# Reading a nanobody interface, mutation by mutation

The surface this nanobody covers combines strands rich in aromatic and aliphatic side chains, one face of a helix, and loops bearing charged groups. It belongs to adenosylcobinamide kinase/adenosylcobinamide-phosphate guanylyltransferase from Bacillales.

Target sequence, possibly one domain of the protein: MHIFFGGAHNGKREYVKRLLGEKEAEWIEAGGLEKLPHPRRGTVVLAGMESYLSKNHSVEEEAVSDVMRFVDAADRDSLVLIITDIGRGIVPVDAHERWLRDTCGRLNQRLFKKAGRITRIWYGLAEEIR

Starting nanobody sequence: ELQLVESGGGLVQAGGSLTVSCAASGFTDGISAMGWSRQAPGKERELVAAILRGGRLRYADTVKGRFTISRDNAKNTLYLQMNSLKPEDTAMYYCAAALLYTEGGAYHVDDYWGQGTQVTVSG

Predicted starting complex, target first:
């Protein structure tokens, strides 16, 4: 599993598209979905998990389990995750935004533990961390 | 808390040269990359040049061969030497820094920008 991660608007999707080029891949933009599909075999790119969780969940354990079922069903060697770090700044006043930040943090802990490779994207620049 | 302060902007004629500087202070531990971005009125902010971990350099295609980025680690100061300036280089120039750290087994990023310094290139 290869994670591409960074702050919003750092060009993560564009970088992964260029990296994969013409390679066949299933691109899943989760933010527009009510449910994650069963991943097909081969290369799968999952992005927009933050918007997906915000829209579809309110209980951390269910949110994390939902994403982890998808990850466990995919071909781990070919799975690509695009993760937006919601960053550490002023703690959100809104309870749902605070819940989302905390839930994404716990999800990311599990995902980073499982990843074989982690690449940070900053202004379109790639830095391999793992 | 990391603070970034730019200086050295100004008015310069096309074909001229200018150096802008960025002083980093505060919590400078954990800086994994530093760079310059720019924003012209009505345009999106774009990366100009960066220094990554290990000293790898990156330049935007529009400035390659004309601009040189460098860093003085002893002074925590980032420089951008701009040569052969064009009217299209007119923008607010922002120093940027990226922190990378771990917490609880997850990676986190913090992105910092300074207030900017104006560079104006007259034709």
């Amino acid at each position: 599993m290869h994670i591409f991660f960074g702050g919003a608007h750092n060009g993560k999707r564009e970088y992964v598209k260029r990296l994969l080029g013409e390679k066949e891949a299933e691109w899943i933009e989760a933010g527009g979905l009510e449910k994650l599909p069963h991943p097909r075999r081969g290369t799968v790119v999952l992005a927009g998990m933050e918007s997906y969780l915000s829209k579809n969940h309110s209980v951390e354990e269910e949110a994390v389990s939902d994403v982890m079922r998808f990850v466990d069903a995919a071909d781990r060697d070919s799975l690509v995750l695009i993760i937006t770090d919601i960053g550490r700044g002023i703690v959100p006043v809104d309870a749902h935004e605070r819940w989302l930040r905390d839930t994404c943090g716990r999800l990311n802990q599990r995902l980073f533990k499982k990843a074989g490779r982690i690449t940070r994207i900053w202004y379109g620049l790639a830095e391999e961390i793992r | 808390e990391l603070q970034l302060v730019e200086s050295g902007g100004g008015l310069v004629q096309a074909g001229g040269s200018l150096t802008v500087s960025c002083a980093a202070s505060g919590f400078t531990d954990g800086i994994s990359a530093m760079g310059w971005s720019r924003q012209a009125p009505g345009k999106e902010r774009e990366l100009v040049a960066a220094i990554l971990r290990g000293g790898r350099l990156r330049y935007a295609d529009t400035v390659k061969g004309r601009f040189t980025i460098s860093r003085d680690n002893a002074k925590n100061t980032l420089y951008l030497q701009m040569n052969s300036l064009k009217p299209e280089d007119t923008a607010m120039y922002y120093c940027a820094a990226a922190l990378l750290y771990t917490e609880g087994g997850a990676y986190h990023v913090d992105d910092y920008w300074g207030q900017g310094t104006q560079v104006t290139v007259s034709g």

Numbering runs sequentially along each chain and follows no antibody scheme. Every complex here is modeled, and every binding outcome is a prediction drawn from those models, not a measurement. At each step, a script mutates the best binder so far, called the working design.

## Step 1: Ser32 to Leu and Asp111 to Thr

Applied to the starting design, Ser32 to Leu and Asp111 to Thr are predicted to disfavor binding strongly. Ser32, in CDR1, hydrogen-bonds to target Arg120, while Asp111, in CDR3, grazes target Asn10 and Trp122. The variant cannot be placed reliably on the target. Leucine lacks serine's hydroxyl, which may matter, but either mutation could be responsible, and both are dropped.

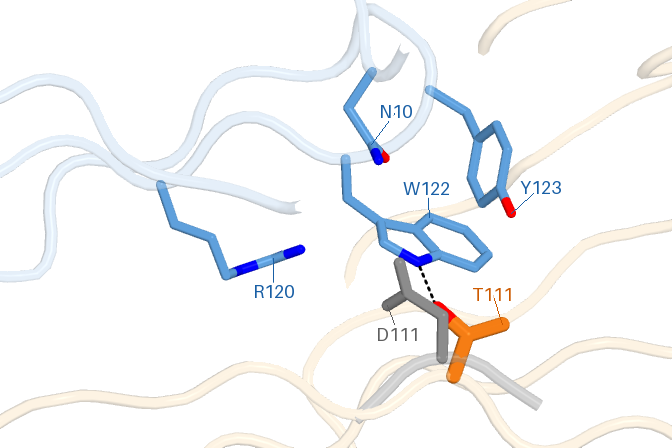
Asp111 to Thr near target Asn10, Arg120, Trp122 and Tyr123, with the old side chain gray, the new one orange and target residues blue. Throughout, dashed lines are the polar contacts of just the one model drawn; some don't hold up in repeat predictions, and the text doesn't count them.

## Step 2: Gly35 to Ala and Gly104 to Val

The variant with Gly35 to Ala and Gly104 to Val is expected to bind about as well as the working design. In CDR1, Ala35 rests against target Trp122, which glycine only brushes. In CDR3, Val104 turns a marginal touch on target Gln109 into packing and a backbone hydrogen bond. These added contacts bring no evident benefit, so both glycines stay.

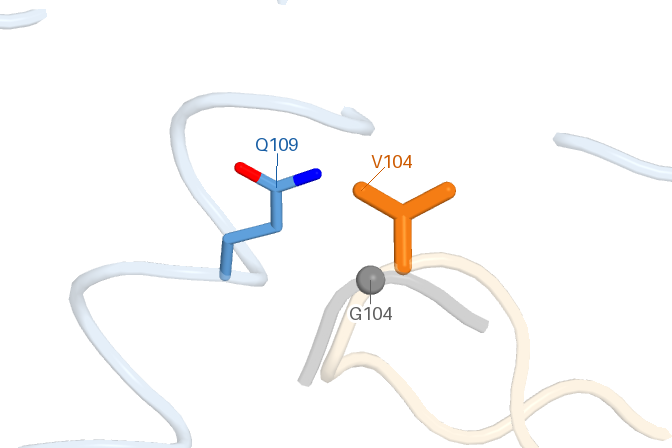
Gly104 to Val beside target Gln109.

## Step 3: His108 to Leu

With His108 to Leu, predicted binding is far looser than the working design's. This CDR3 histidine only skims target Phe5, Asp85 and Arg88, and the variant has no dependable pose. Such light contacts hardly explain the loss, though a nonpolar side chain may sit poorly beside charged neighbors. His108 is retained.

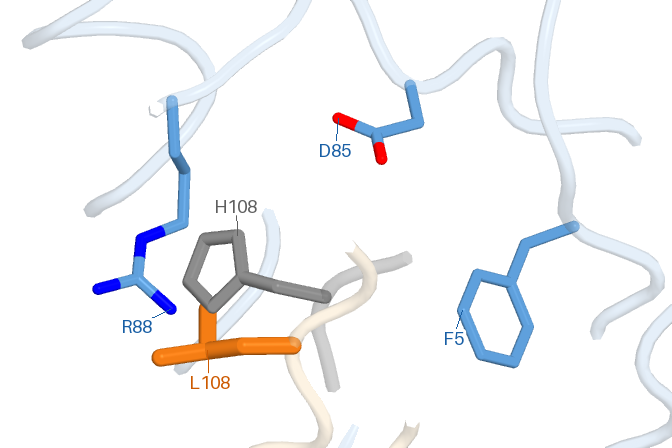
His108 to Leu near target Phe5, Asp85 and Arg88.

## Step 4: Gly104 to Asn and Tyr107 to Phe

With Gly104 to Asn and Tyr107 to Phe, both in CDR3, modeled binding deteriorates sharply. Gly104 lightly touches target Gln109, whereas Tyr107 lies against a hydrophobic patch of target Phe5, Phe112, Ile118 and Ile129. No convincing complex emerges for the variant. Phenylalanine preserves the ring, so the missing hydroxyl or the new asparagine may be at fault. Neither mutation is kept.

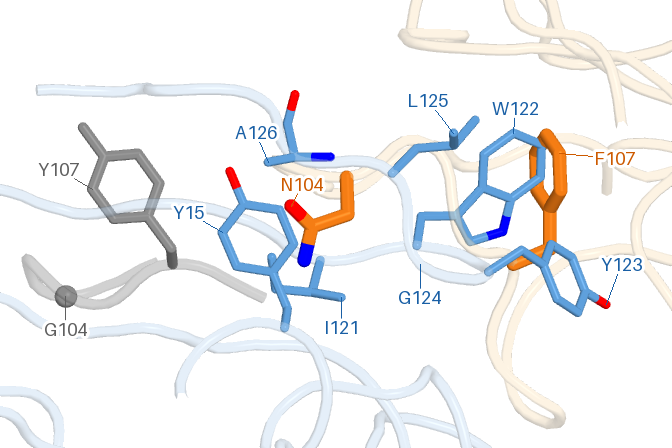
Tyr107 to Phe and Gly104 to Asn, with the variant laid onto the earlier design's pose and target Tyr15 and Ile121 through Ala126 drawn.

## Step 5: Leu100 to Gln

The Leu100 to Gln change is predicted to hurt binding severely. Leu100, in CDR3, meets target Phe5 and Ile129 in that same patch, and with glutamine the binder's position becomes uncertain. A polar amide probably gains little by trading water for these nonpolar neighbors. Leucine stays.

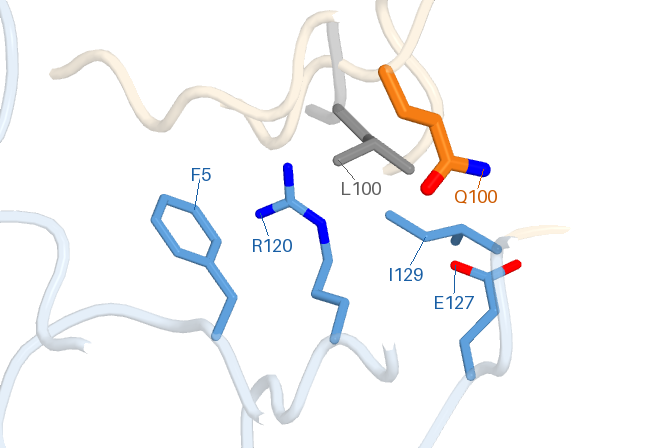
Leu100 to Gln near target Phe5, Arg120, Glu127 and Ile129.

## Step 6: Tyr101 to Glu

Tyr101 to Glu in the binder's CDR3 weakens computed binding. The tyrosine lies against target Arg88. Glutamate might seem a natural partner for arginine, but the variant yields no trustworthy pose to support that pairing. A broad ring apparently serves better here than an opposite charge, and Tyr101 remains.

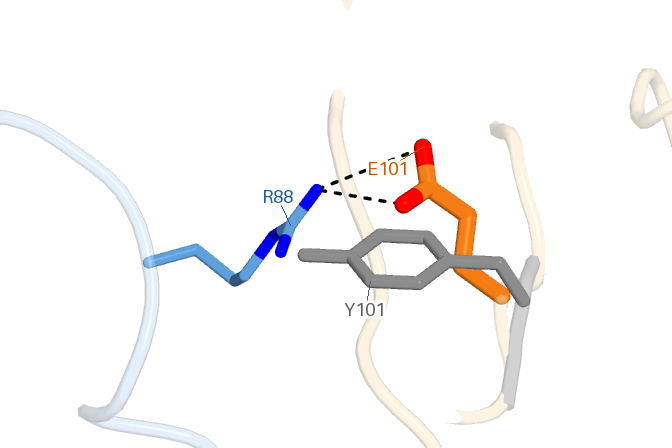
Tyr101 to Glu beside target Arg88.

## Step 7: Ala98 to Glu and Glu103 to Ile

Applied to the working design, Ala98 to Glu and Glu103 to Ile are predicted to favor binding. Both lie in CDR3. Glu98 keeps alanine's contact with target Trp122 and adds packing and a salt bridge with target Arg120. Ile103 gives up a salt bridge to target Arg88 and merely brushes target Gln109.

Elsewhere, binder Leu47 loses its packing against target Leu125, as does binder Val109 against target Arg120. This step alone cannot divide the credit, and both mutations enter the working design.

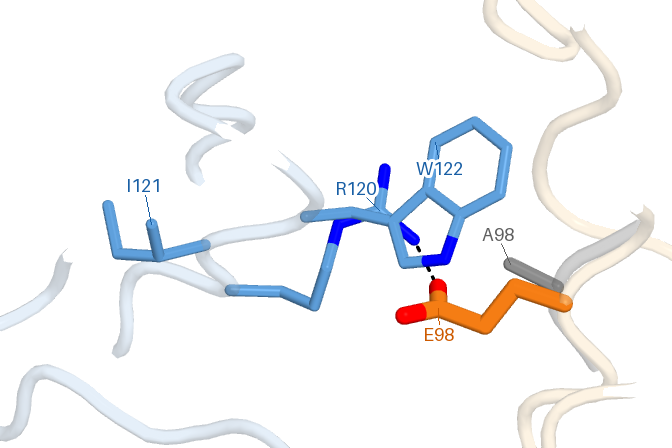
Ala98 to Glu near target Arg120, Ile121 and Trp122.

## Step 8: Ala96 to Ser and Ala106 to Trp

The variant with Ala96 to Ser and Ala106 to Trp is expected to bind much worse. Within CDR3, Ala96 contacts target Trp122, and Ala106 nestles against Asn108, Gln109 and Phe112 on the target's helix. The variant finds no reliable placement. Tryptophan may crowd the helix, or serine may be too polar for its site. Both are discarded.

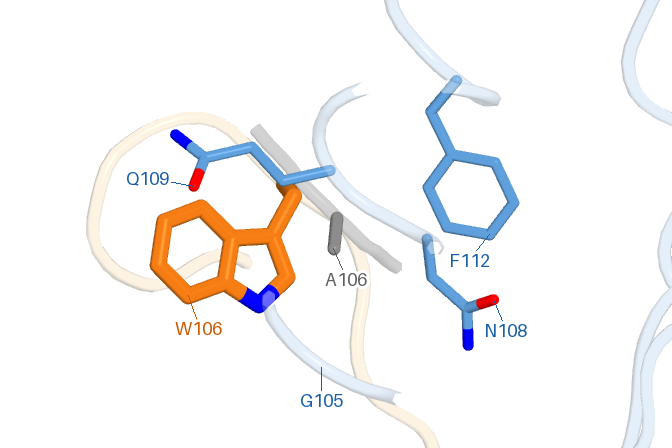
Ala106 to Trp near target Gly105, Asn108, Gln109 and Phe112.

## Step 9: Glu98 to Leu

With Glu98 to Leu, predicted binding is looser than the working design's. Leucine still contacts target Arg120 and Trp122 but forms no salt bridge. Binder Arg58 gains a hydrogen bond to the backbone of target Gly124, and binder Val109 regains contact with target Arg120. The lost bridge need not be the cause, since a branched, nonpolar side chain may simply fit poorly here. Glu98 stays.

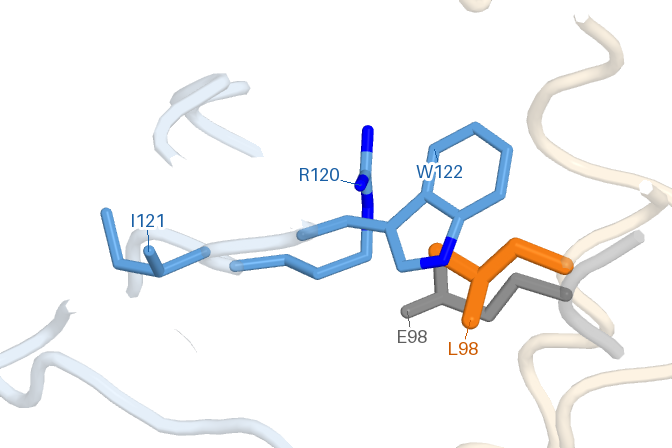
Glu98 to Leu near target Arg120, Ile121 and Trp122.

## Step 10: Val109 to Thr

After Val109 to Thr in CDR3, modeled binding is essentially unchanged. Threonine keeps the contact with target Phe5 and the backbone hydrogen bond to target Asp85, but loses valine's packing against target Gly6 and Asp85. Its similar shape probably makes it an adequate substitute. The working design keeps valine.

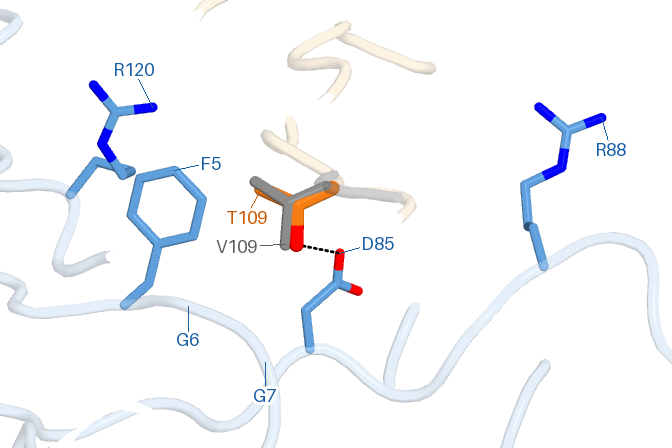
Val109 to Thr near target Phe5, Gly6, Asp85 and Arg120.

## Step 11: Glu98 to Ala

The Glu98 to Ala change is predicted to be roughly neutral for binding. Alanine still meets target Trp122 but loses both the packing and the salt bridge with target Arg120, so those appear dispensable. This variant differs from the start only by Ile103, suggesting that position 103 supplies much of the gain in step 7, though its contacts do not show why. The working design keeps Glu98.

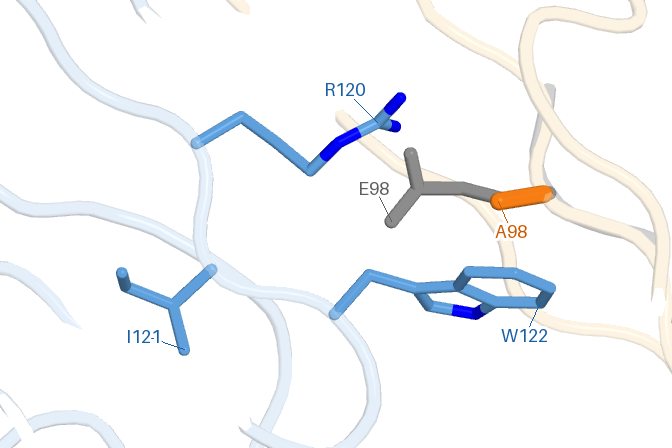
Glu98 to Ala near target Arg120, Ile121 and Trp122.

## Step 12: Met34 to Lys and Gly35 to Tyr

Met34 to Lys and Gly35 to Tyr in the binder's CDR1 greatly weaken computed binding. Both original residues graze target Trp122. Afterward, Lys34 has no stable target contact, while binder Tyr35 and Leu52 press against that tryptophan and binder Glu98 hydrogen-bonds to it.

Meanwhile, binder Ala96, Glu98 and Val109 lose packing against target Trp122, Arg120 and Gly6, respectively. The large tyrosine may displace its neighbors, or lysine may disturb a position that usually points into the nanobody's core. Neither is carried forward.

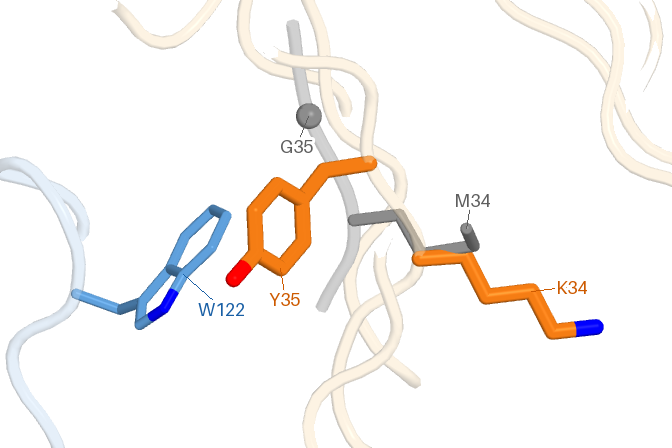
Gly35 to Tyr and Met34 to Lys beside target Trp122.

## Step 13: Val109 to Asp

Applied to the working design, Val109 to Asp is predicted to disfavor binding heavily. Valine sits against target Phe5, Gly6 and Asp85, and the variant has no credible pose. Unlike threonine, aspartate would bring a negative charge close to the target's own aspartate and a nonpolar ring, a likely source of trouble. It is rejected.

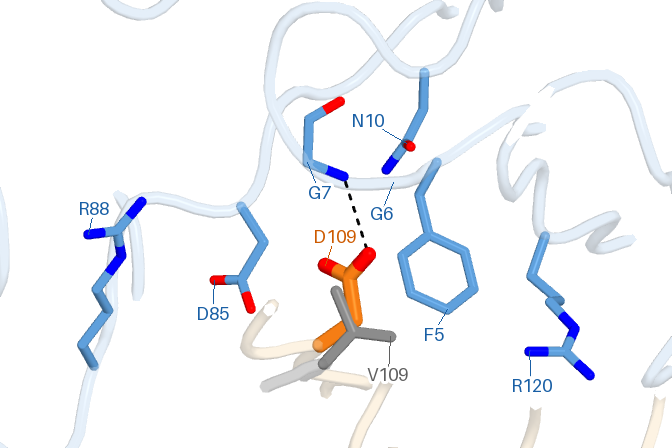
Val109 to Asp near target Phe5, Gly6, Asp85 and Arg120.

## Step 14: Leu100 to Tyr

The Leu100 to Tyr variant is expected to bind far worse. Leucine's contacts with target Phe5 and Ile129 give way to an uncertain placement. Together with the glutamine result, this suggests that the site needs both nonpolar character and moderate size. Leu100 remains.

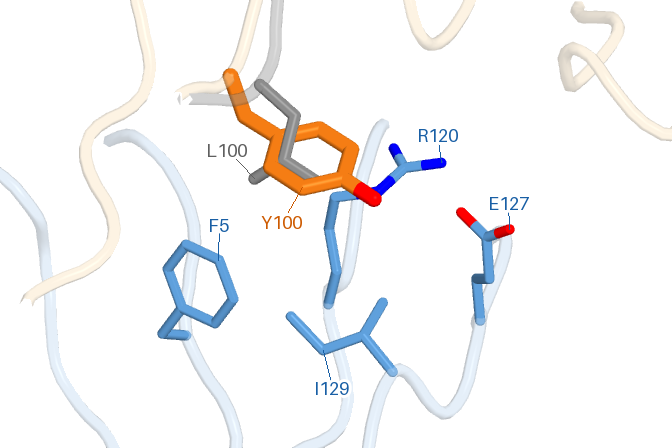
Leu100 to Tyr near target Phe5, Arg120, Glu127 and Ile129.

## Step 15: Arg58 to Tyr

With Arg58 to Tyr in CDR2, predicted binding is tighter than the working design's. Tyrosine gives up arginine's hydrogen bond to the backbone of target Tyr123 but stays against target Leu125. Binder Leu47, Leu52 and His108 gain packing with target Leu125, Trp122 and Arg88, respectively, while binder Ser32 loses its hydrogen bond to target Arg120.

An aromatic ring plausibly suits the target's leucine better than a flexible, charged side chain does. Tyr58 joins the working design.

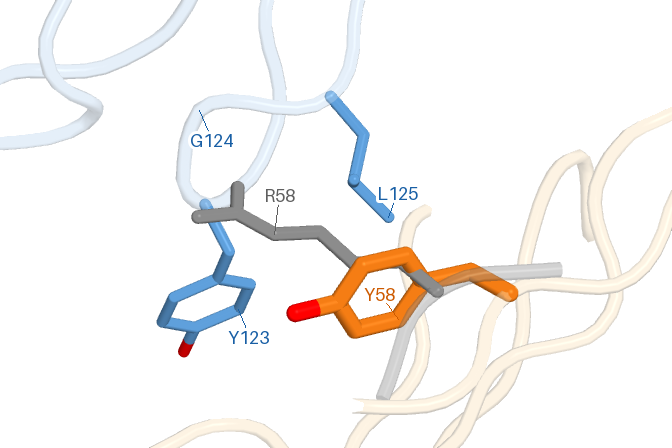
Arg58 to Tyr near target Tyr123, Gly124 and Leu125.

## Step 16: Glu98 to Ala and Val109 to Thr

With Glu98 to Ala and Val109 to Thr together, modeled binding improves on the working design. Ala98 retains contact with target Trp122 and releases target Arg120. Thr109 now packs against and hydrogen-bonds to that arginine, keeping its contacts with target Phe5 and Gly6 and the backbone bond to target Asp85.

Binder Ser32 also recovers its bond to the arginine, and binder Asp111 switches its hydrogen bond from target Trp122 to Asn10. Binder Ala96 gains packing with target Tyr123, while binder His108 loses it with target Arg88.

Each mutation is about neutral alone, before Tyr58 is present. Removing glutamate may free the target's arginine for threonine's hydroxyl, though Tyr58 could also contribute. Both mutations are kept.

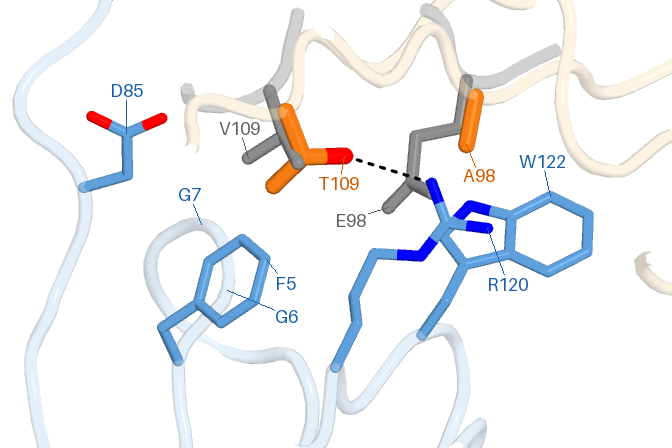
Val109 to Thr and Glu98 to Ala near target Phe5, Gly6, Asp85, Arg120 and Trp122.

## What this target wants from a binder

The best design overall carries Arg58 to Tyr, Glu103 to Ile and Val109 to Thr. Its interface is modeled with confidence, and its predicted binding is far better than the start's.

Final sequence: ELQLVESGGGLVQAGGSLTVSCAASGFTDGISAMGWSRQAPGKERELVAAILRGGRLYYADTVKGRFTISRDNAKNTLYLQMNSLKPEDTAMYYCAAALLYTIGGAYHTDDYWGQGTQVTVSG

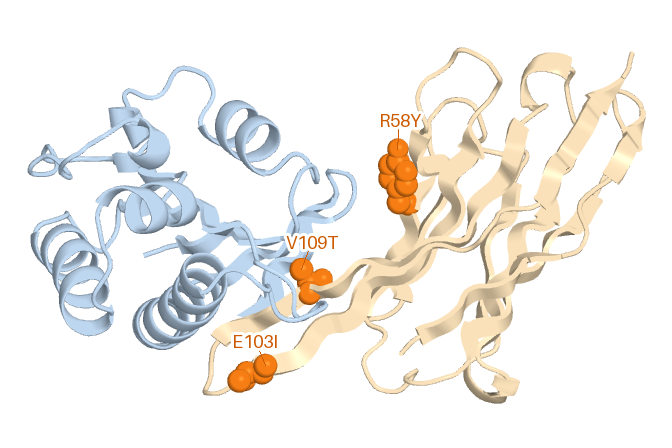
The whole final complex, with the target pale blue, the binder pale orange and side chains that differ from the start as orange spheres.

The predictions favor an interface carried largely by CDR3. Binder Leu100 and Tyr107 cover the hydrophobic patch around target Phe5 and Ile129, binder Tyr101 lies against target Arg88, and binder His108 hydrogen-bonds to target Asp85. Small alanines at binder positions 96 and 98 meet target Trp122, and another at 106 faces the helix, although positions 96, 106 and 107 are tested only in paired mutations.

They also favor tyrosine at binder position 58 against target Leu125, apparently isoleucine over glutamate at binder position 103, and binder Thr109 paired with Ala98, which leaves target Arg120 bonded to neutral partners.

The binder changes they disfavor are a polar amide or large ring at 100, negative charge at 101 or 109, and leucine at 98 or 108. Less certainly, they argue against bulky aromatics at 35 or 106 and against losing the hydroxyl at 32.